The starting design was a helical minibinder of 94 residues, modelled against a BIG2 domain-containing protein from a Phycisphaerae bacterium. All structures and binding effects described here were computed, and none was measured.

Target sequence: MEFNMSVRDTVILTGKLSISLNGELVRETKNLVVTAGKTWIAARMKDTSTVMTHMGVGTGTTAAVIANTDLETVTGARLALSVSGGTPVANVITYAATFPAGAHTAAITEAGIFTAVTSGTMLARTVFTVVNKGASDSMTISWDVTIS

Starting binder sequence: SSEDEQLRKLLSSVKEVLEPMKKAIKSGKPEAEGEIKVLIRILKRQIKALKKFAGDNEVYDILVRKAEHAEKKGDYEAYVKAVEMIVALMEAKL

Structure prediction before any mutation:
Amino acid sequence: MEFNMSVRDTVILTGKLSISLNGELVRETKNLVVTAGKTWIAARMKDTSTVMTHMGVGTGTTAAVIANTDLETVTGARLALSVSGGTPVANVITYAATFPAGAHTAAITEAGIFTAVTSGTMLARTVFTVVNKGASDSMTISWDVTIS
Amino acid sequence: SSEDEQLRKLLSSVKEVLEPMKKAIKSGKPEAEGEIKVLIRILKRQIKALKKFAGDNEVYDILVRKAEHAEKKGDYEAYVKAVEMIVALMEAKL
Repeated sequence: MEFNMSVRDTVILTGKLSISLNGELVRETKNLVVTAGKTWIAARMKDTSTVMTHMGVGTGTTAAVIANTDLETVTGARLALSVSGGTPVANVITYAATFPAGAHTAAITEAGIFTAVTSGTMLARTVFTVVNKGASDSMTISWDVTIS
Repeated sequence: SSEDEQLRKLLSSVKEVLEPMKKAIKSGKPEAEGEIKVLIRILKRQIKALKKFAGDNEVYDILVRKAEHAEKKGDYEAYVKAVEMIVALMEAKL
């Protein structure tokens, strides 16, 4: 009996997004790293001029596709990440942002990570089962991107 | 050395995470708890990564247990202090 032991020269980008309302986890889902995000990764291998700095949310429900460059239906302004550029530990980088009470009150179904408050480059987009953010809710989104 | 540079970068990253955590704690707002919990999750990964550089160090292990105890109690100021002591311990090795 022979095991097929092959060496693979591939890198896989996988994402996990966690959403909390008022400190309570209410959603976990996988995300899609988009083509613009992969282009940005390649550019980062050459230099260090830009980082991911902002997170946006929206109410678009169309599934994420690799061609996405922005959210489908943006809600409110993009907000700064808790740590600009994210926090890498080993092969995982974490991006996090908090959408405070009184803002982004909507039926939130999508999120994205960006290099700027407007325009810039999208790293990834996630579409998820609705999280209804009320006016008194504080929503924290944590986004792990694993390179394996 | 390459190990010293890796340690220096990891310690700098820990300090970057502590800044928004301290700000969230200082706000006193109940809605800050979500952000604090996420920042603690990140800090726990960083502390696990720091173990490689600490090696077999009883003081390090004691400080990690202090941080874990503080987290269980929801005493986030004590958590920050324990992590700051870990940072100071590791900086002394540079």

The binder's second helix lay across the target's strands. At one end, its Glu31 hydrogen-bonded through the backbone to target Ser138. Binder Glu35 bonded to target Ser82 and Thr140, and binder Lys37 to the backbone of target Gly23. Further along, the binder's Val38 rested on the target's Thr140 and Ser142, and its Ile42 on the target's Thr87 and Thr94. Binder Arg41 and Arg45 formed salt bridges with target Asp144. From the first helix, Glu16 and Val17 touched the target's Val83 and Thr87, respectively.

Each new design edited the template, meaning the best binder so far, and was compared with it.

## Design 1: positions 17 and 42

Editing valine 17 to threonine and isoleucine 42 to tyrosine gave a large loss of predicted binding. The original side chains had shared the target's Thr87, with Ile42 also covering target Thr94. The variant had no reliable placement, so its contacts were unknown. A new hydroxyl at 17 or a bulky ring at 42 may have spoiled a snug, nonpolar fit.

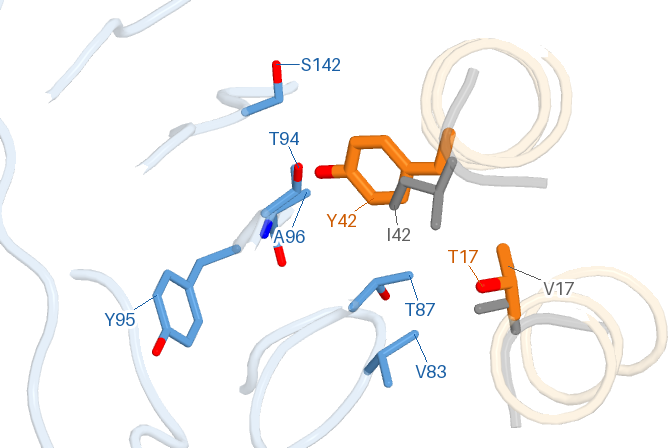
Isoleucine 42 to tyrosine and valine 17 to threonine near target Thr87 and Thr94, with old side chains gray, new ones orange and target residues blue. Dashes in these pictures mark polar contacts in a single prediction; the discussion ignores those that don't recur across predictions.

## Design 2: positions 31, 39 and 45

Changing glutamate 31 to leucine, leucine 39 to valine and arginine 45 to histidine made the binder far worse in the prediction. No trustworthy complex emerged. Binder Leu39 had only grazed the target, whereas Arg45 had engaged the target's Val89, Thr94 and Asp144. Histidine, shorter and mostly uncharged, seemed a poor substitute, though the other edits may have contributed.

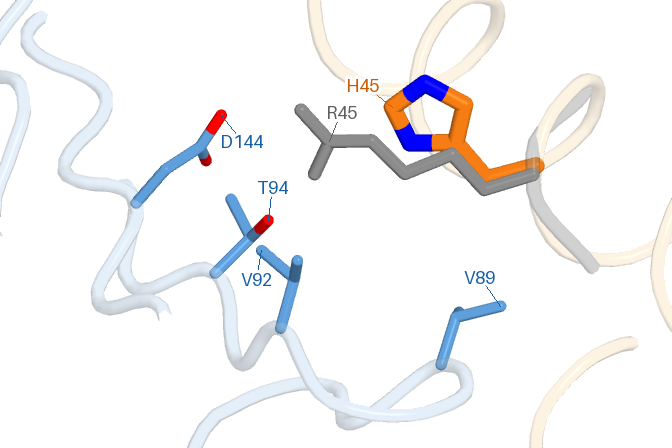
Arginine 45 to histidine beside target Val89, Val92, Thr94 and Asp144.

## Design 3: positions 17 and 42

With valine 17 changed to asparagine and isoleucine 42 to leucine, the complex was predicted to be much weaker than the template's. Its arrangement was uncertain. Asparagine brought a polar amide where valine had lain against the target's Thr87. Leucine kept isoleucine's size but branched farther from the backbone, so polarity, shape or both could have mattered.

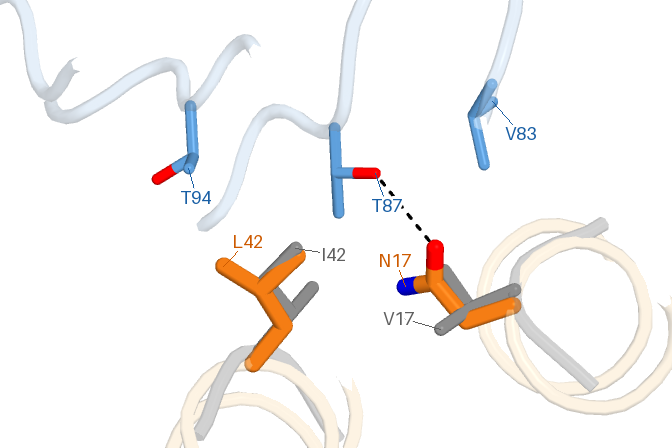
Isoleucine 42 to leucine and valine 17 to asparagine near target Val83, Thr87 and Thr94.

## Design 4: positions 20, 34 and 42

For proline 20 to alanine, glycine 34 to alanine and isoleucine 42 to histidine, predicted binding deteriorated sharply. Again the binder found no dependable position. Its Pro20 and Gly34 had made only glancing contact. Histidine put a flat, polar ring where isoleucine had covered the target's Thr87 and Thr94, a plausible but unproven cause.

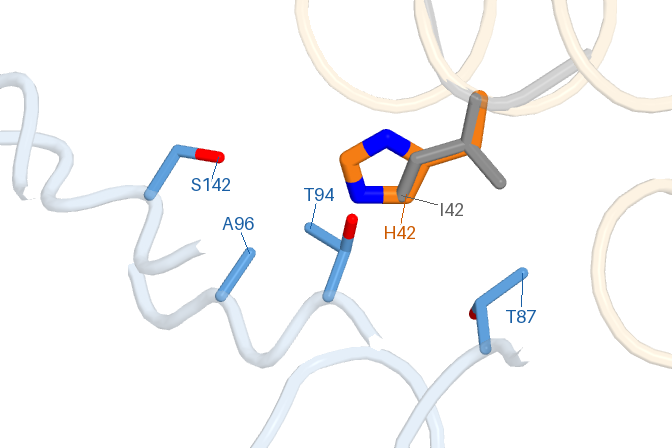
Isoleucine 42 to histidine among target Thr87, Thr94, Ala96 and Ser142.

## Design 5: positions 17 and 45

The computed outcome of valine 17 to tyrosine with arginine 45 to valine was a heavy loss of binding. The model could not settle on a complex. Tyrosine may have been too large beside the target's Thr87, while valine could supply neither arginine's hydrogen bond to target Thr94 nor its charge near target Asp144.

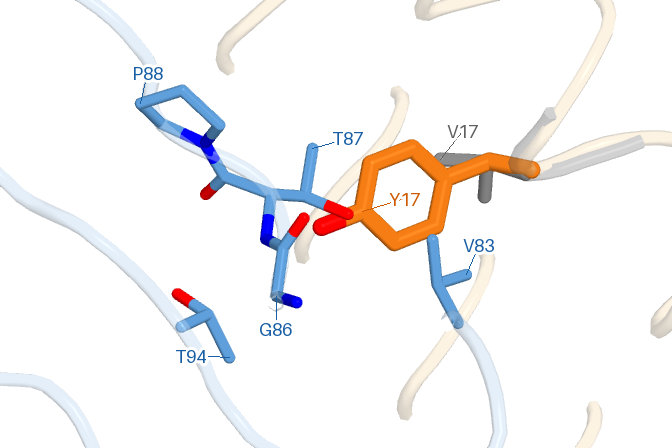
Valine 17 to tyrosine near target Val83, Thr87 and Pro88, with the variant laid onto the template's pose.

## Design 6: positions 34, 38 and 42

Glycine 34 to glutamate, valine 38 to lysine and isoleucine 42 to leucine together left a binder expected to bind much worse. No convincing placement was found. Binder Val38 had sat directly on the target's Thr140 and Ser142, with Gly34 a helical turn away. Long, charged side chains there would probably have been hard to fit or keep hydrated.

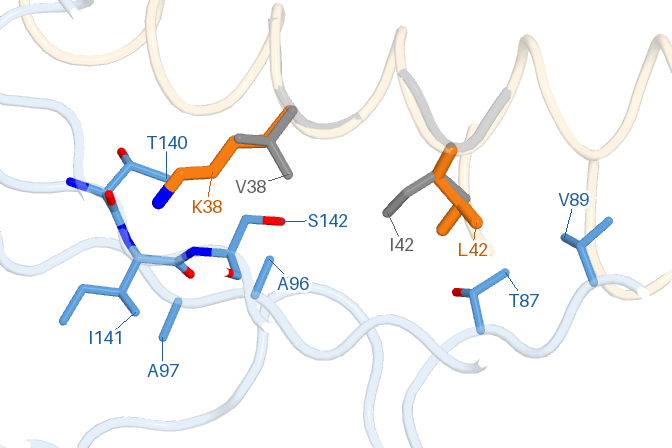
Valine 38 to lysine and isoleucine 42 to leucine near target Thr87, Thr140 and Ser142, overlaid on the template's pose.

## Design 7: positions 13 and 31

The variant carrying serine 13 to histidine and glutamate 31 to aspartate was predicted to bind more tightly than the template. Binder Ser13 had scarcely reached the target, but histidine settled against target Pro88, as flat rings often do with proline. The shorter Asp31 preserved the packing and backbone hydrogen bond with target Ser138. Neither edit was tested alone, and both were carried into the new template.

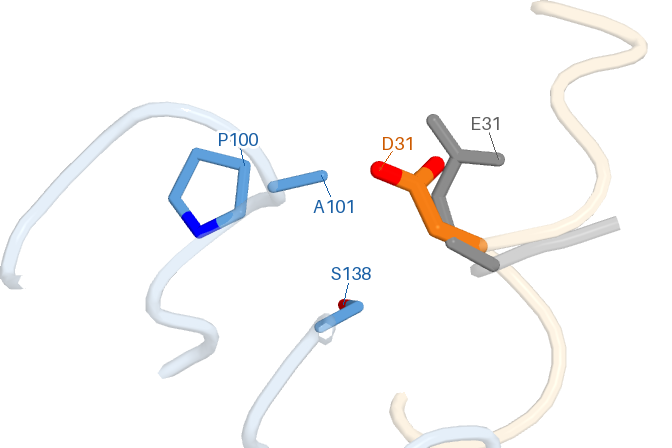
Glutamate 31 to aspartate beside target Pro100, Ala101 and Ser138.

## Design 8: positions 33, 41 and 45

After glutamate 33 to methionine, arginine 41 to lysine and arginine 45 to isoleucine, modelled binding declined. Binder Met33 made no lasting contact. Lys41 kept its charge yet left the target's Ser142 and Asp144, merely brushing target Ser18. Ile45 still lay on target Val89 but could not bond to target Thr94 or Asp144. Losing this polar network was the likely cost.

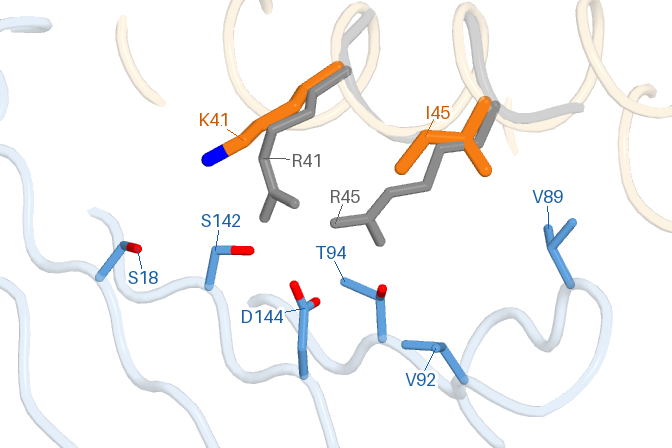
Arginine 45 to isoleucine and arginine 41 to lysine near target Ser18, Val89, Thr94 and Asp144.

## Design 9: positions 34 and 45

Glycine 34 to histidine with arginine 45 to leucine produced a steep fall in predicted binding. Binder His34 gained hydrogen bonds to the target's Asn22 and Ser138, but the bonds from binder Asp31, Glu35 and Lys37 to target Ser138, Thr140 and Gly23 disappeared. Leu45 retained only the packing on target Val89. Filling the space above glycine may have displaced the helix, so that new contacts came at the expense of old ones.

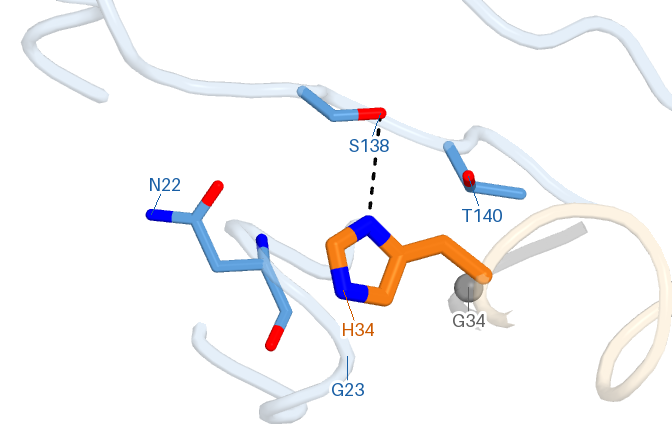
Glycine 34 to histidine among target Asn22, Gly23, Ser138 and Thr140.

## Design 10: positions 34 and 41

Editing glycine 34 to aspartate and arginine 41 to glutamine weakened the binder in the model. Its Asp34 bonded to the target's Gly23 and Ser138, while its Asp31 and Glu35 picked up target Pro100 and Thr98. However, the same neighbouring hydrogen bonds vanished as with histidine, again suggesting a shifted helix. Binder Gln41 also failed to hold the target's Ser142 or Asp144.

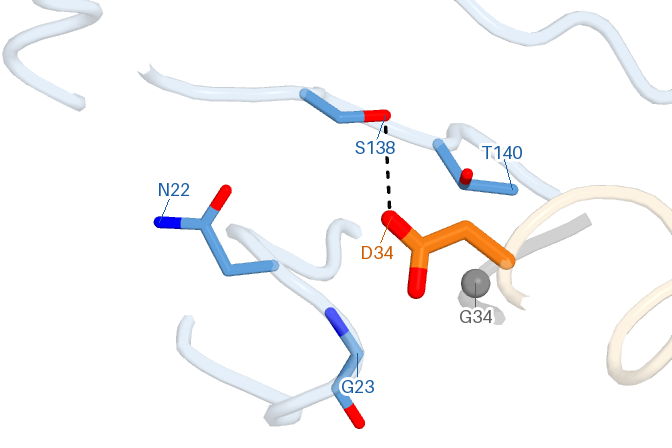
Glycine 34 to aspartate among target Asn22, Gly23, Ser138 and Thr140.

## Design 11: positions 16, 20 and 35

The complex with glutamate 16 to tryptophan, proline 20 to asparagine and glutamate 35 to leucine was computed to be far weaker than the template's. Binder Trp16 leaned on target Val83, but Asn20 drew back from target Ser82. Leu35 touched that serine without glutamate's ability to hydrogen-bond, and lost target Thr98 and Thr140. The binder's His13, Val17 and Val38 also lost packing, which suggested a wider disturbance despite small gains elsewhere.

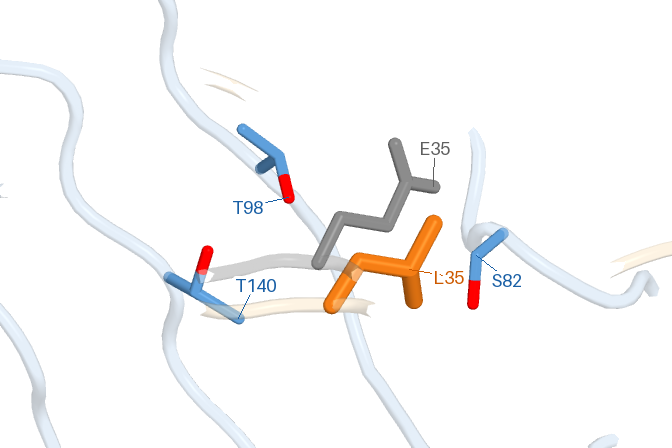
Glutamate 35 to leucine near target Ser82, Thr98 and Thr140.

## Design 12: positions 20 and 41

With proline 20 to valine and arginine 41 to tryptophan, predicted binding worsened greatly. Binder Val20 rested on target Ser82 much as proline had. Trp41 lay against the target's Thr94 and Asp144 but replaced neither the salt bridge nor the hydrogen bond to target Ser142, and binder Arg45 moved from target Val89 to Val92. Covering a carboxylate without bonding to it was probably costly.

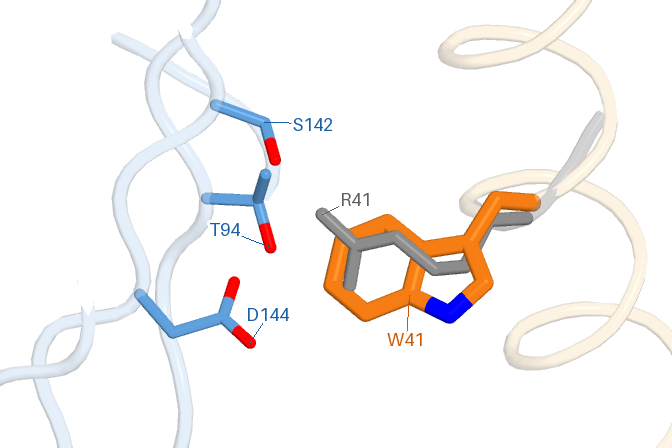
Arginine 41 to tryptophan beside target Thr94, Ser142 and Asp144.

## Design 13: positions 33, 37 and 38

The result of glutamate 33 to asparagine, lysine 37 to asparagine and valine 38 to leucine was a large predicted loss of binding. Neither asparagine held the target, and lysine's bond to the backbone of target Gly23 was gone. Binder Leu38 traded target Thr140 for Ala96, while binder Glu35 lost its backbone bond to that threonine. Position 37 may have needed more reach, and position 38 less bulk.

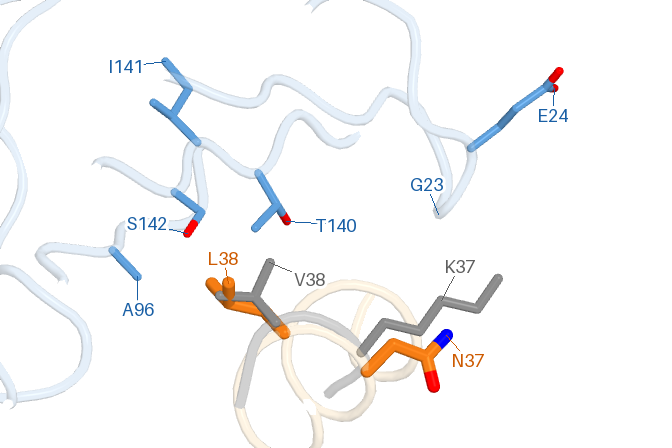
Valine 38 to leucine and lysine 37 to asparagine near target Gly23, Ala96, Thr140 and Ser142.

## Design 14: positions 33, 41 and 72

Changing glutamate 33 to leucine, arginine 41 to tyrosine and lysine 72 to glutamate made the binder better in the prediction. Its Tyr41 both packed against and hydrogen-bonded to target Asp144, which tryptophan had only covered. The binder's Glu35, Val38 and Arg45 gained the target's Thr98, Ala96 and Val92, respectively, although Glu35's bond to target Thr140 and Arg45's salt bridge were lost.

Binder Leu33 only skimmed the target, and Glu72 stayed clear of it. Tyrosine was therefore the likeliest contributor, though it was never isolated. All three edits entered the template.

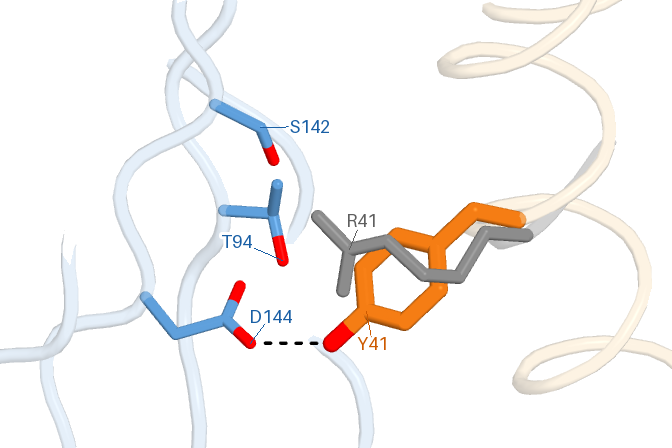
Arginine 41 to tyrosine beside target Thr94, Ser142 and Asp144.

## Design 15: positions 2 and 17

The variant with serine 2 to asparagine and valine 17 to proline was expected to bind less tightly than the template. Position 2 remained off the interface. Binder Pro17 met target Val83 instead of Thr87, while binder Glu16 and Gln46 gained contact with those target residues, respectively. Proline lacks the backbone hydrogen that a helix uses, so it may also have distorted the first helix.

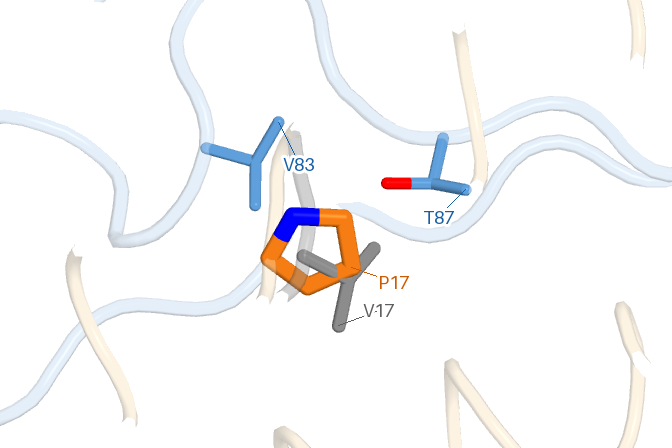
Valine 17 to proline near target Val83 and Thr87.

## Design 16: positions 17, 31 and 34

For valine 17 to histidine, aspartate 31 to arginine and glycine 34 to tyrosine, computed binding dropped severely. The binder could not be placed reliably. In the template, its Asp31 had bonded to target Ser138 and the backbone of target Ala101. Arginine reversed that charge, and all three edits added bulk, so crowding was a reasonable guess.

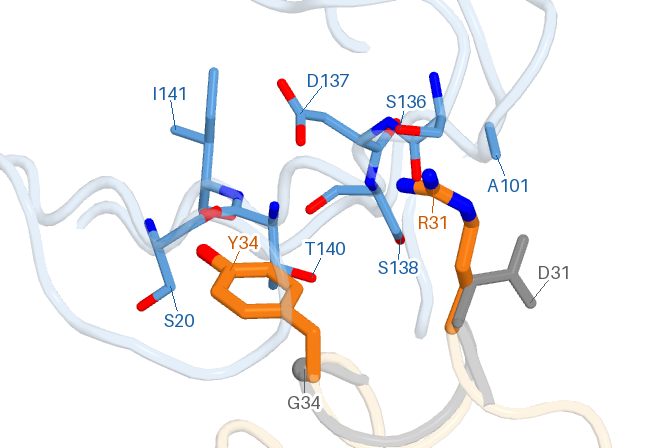
Aspartate 31 to arginine and glycine 34 to tyrosine near target Ala101, Ser138 and Thr140, superimposed on the template's pose.

## Design 17: positions 20, 71 and 74

Proline 20 to valine, glutamate 71 to aspartate and glycine 74 to lysine brought no real change in predicted binding. Binder Val20 sat more firmly on target Ser82, and positions 71 and 74 stayed away from the target. Contacts gained with the target's Val83 and Gly23 came with losses at its Thr98 and Ala96. The template was kept. Valine's apparent harmlessness here pointed to tryptophan as the problem in design 12.

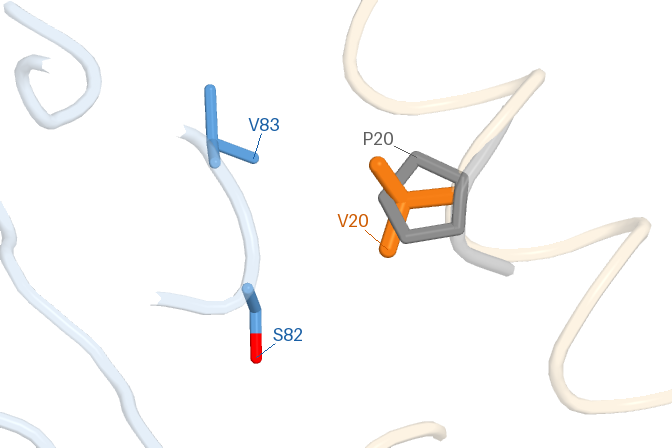
Proline 20 to valine beside target Ser82 and Val83.

## What the predictions favored

The best binder was design 14, which had a confidently modelled interface and better predicted binding than the start. It carried serine 13 to histidine, glutamate 31 to aspartate, glutamate 33 to leucine, arginine 41 to tyrosine and lysine 72 to glutamate.

Final binder sequence: SSEDEQLRKLLSHVKEVLEPMKKAIKSGKPDALGEIKVLIYILKRQIKALKKFAGDNEVYDILVRKAEHAEEKGDYEAYVKAVEMIVALMEAKL

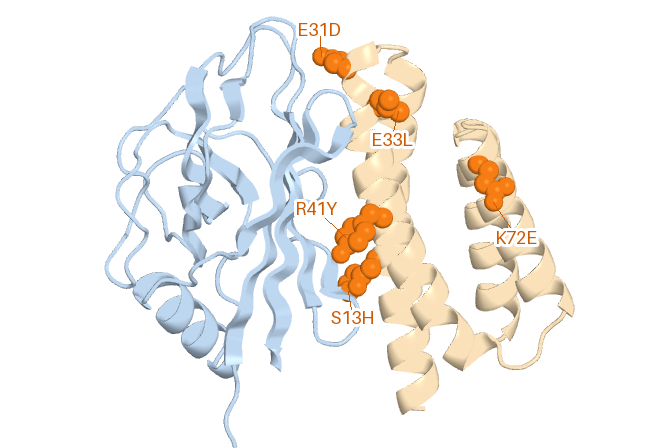
The whole final complex, with the target pale blue, the binder pale orange and side chains that differ from the start as orange spheres.

Because edits came in groups, the preferences at single positions remained inferences. At the centre, the predictions favored compact, branched, nonpolar side chains: binder Val17 and Ile42 on target Thr87, and binder Val38 over the target's Ala96, Thr140 and Ser142. Binder His13 extended this surface to target Pro88.

Around that centre, they favored hydrogen bonding with the right reach. Binder Asp31 served target Ala101 and Ser138, Glu35 served target Ser82 and Thr98, and Lys37 reached target Gly23. Binder Tyr41 bonded to target Asp144, while Arg45 combined packing on target Val89 and Val92 with bonds to target Thr94 and the Val89 backbone.

The binder edits to avoid, on these predictions, were any side chain in place of Gly34, larger or more polar residues at 17, 38 and 42, proline at 17, and even leucine at 42. Also disfavored were shorter replacements at 37 and 45, a nonpolar residue at 35, and a residue at 41 that left the target's Asp144 without a bond.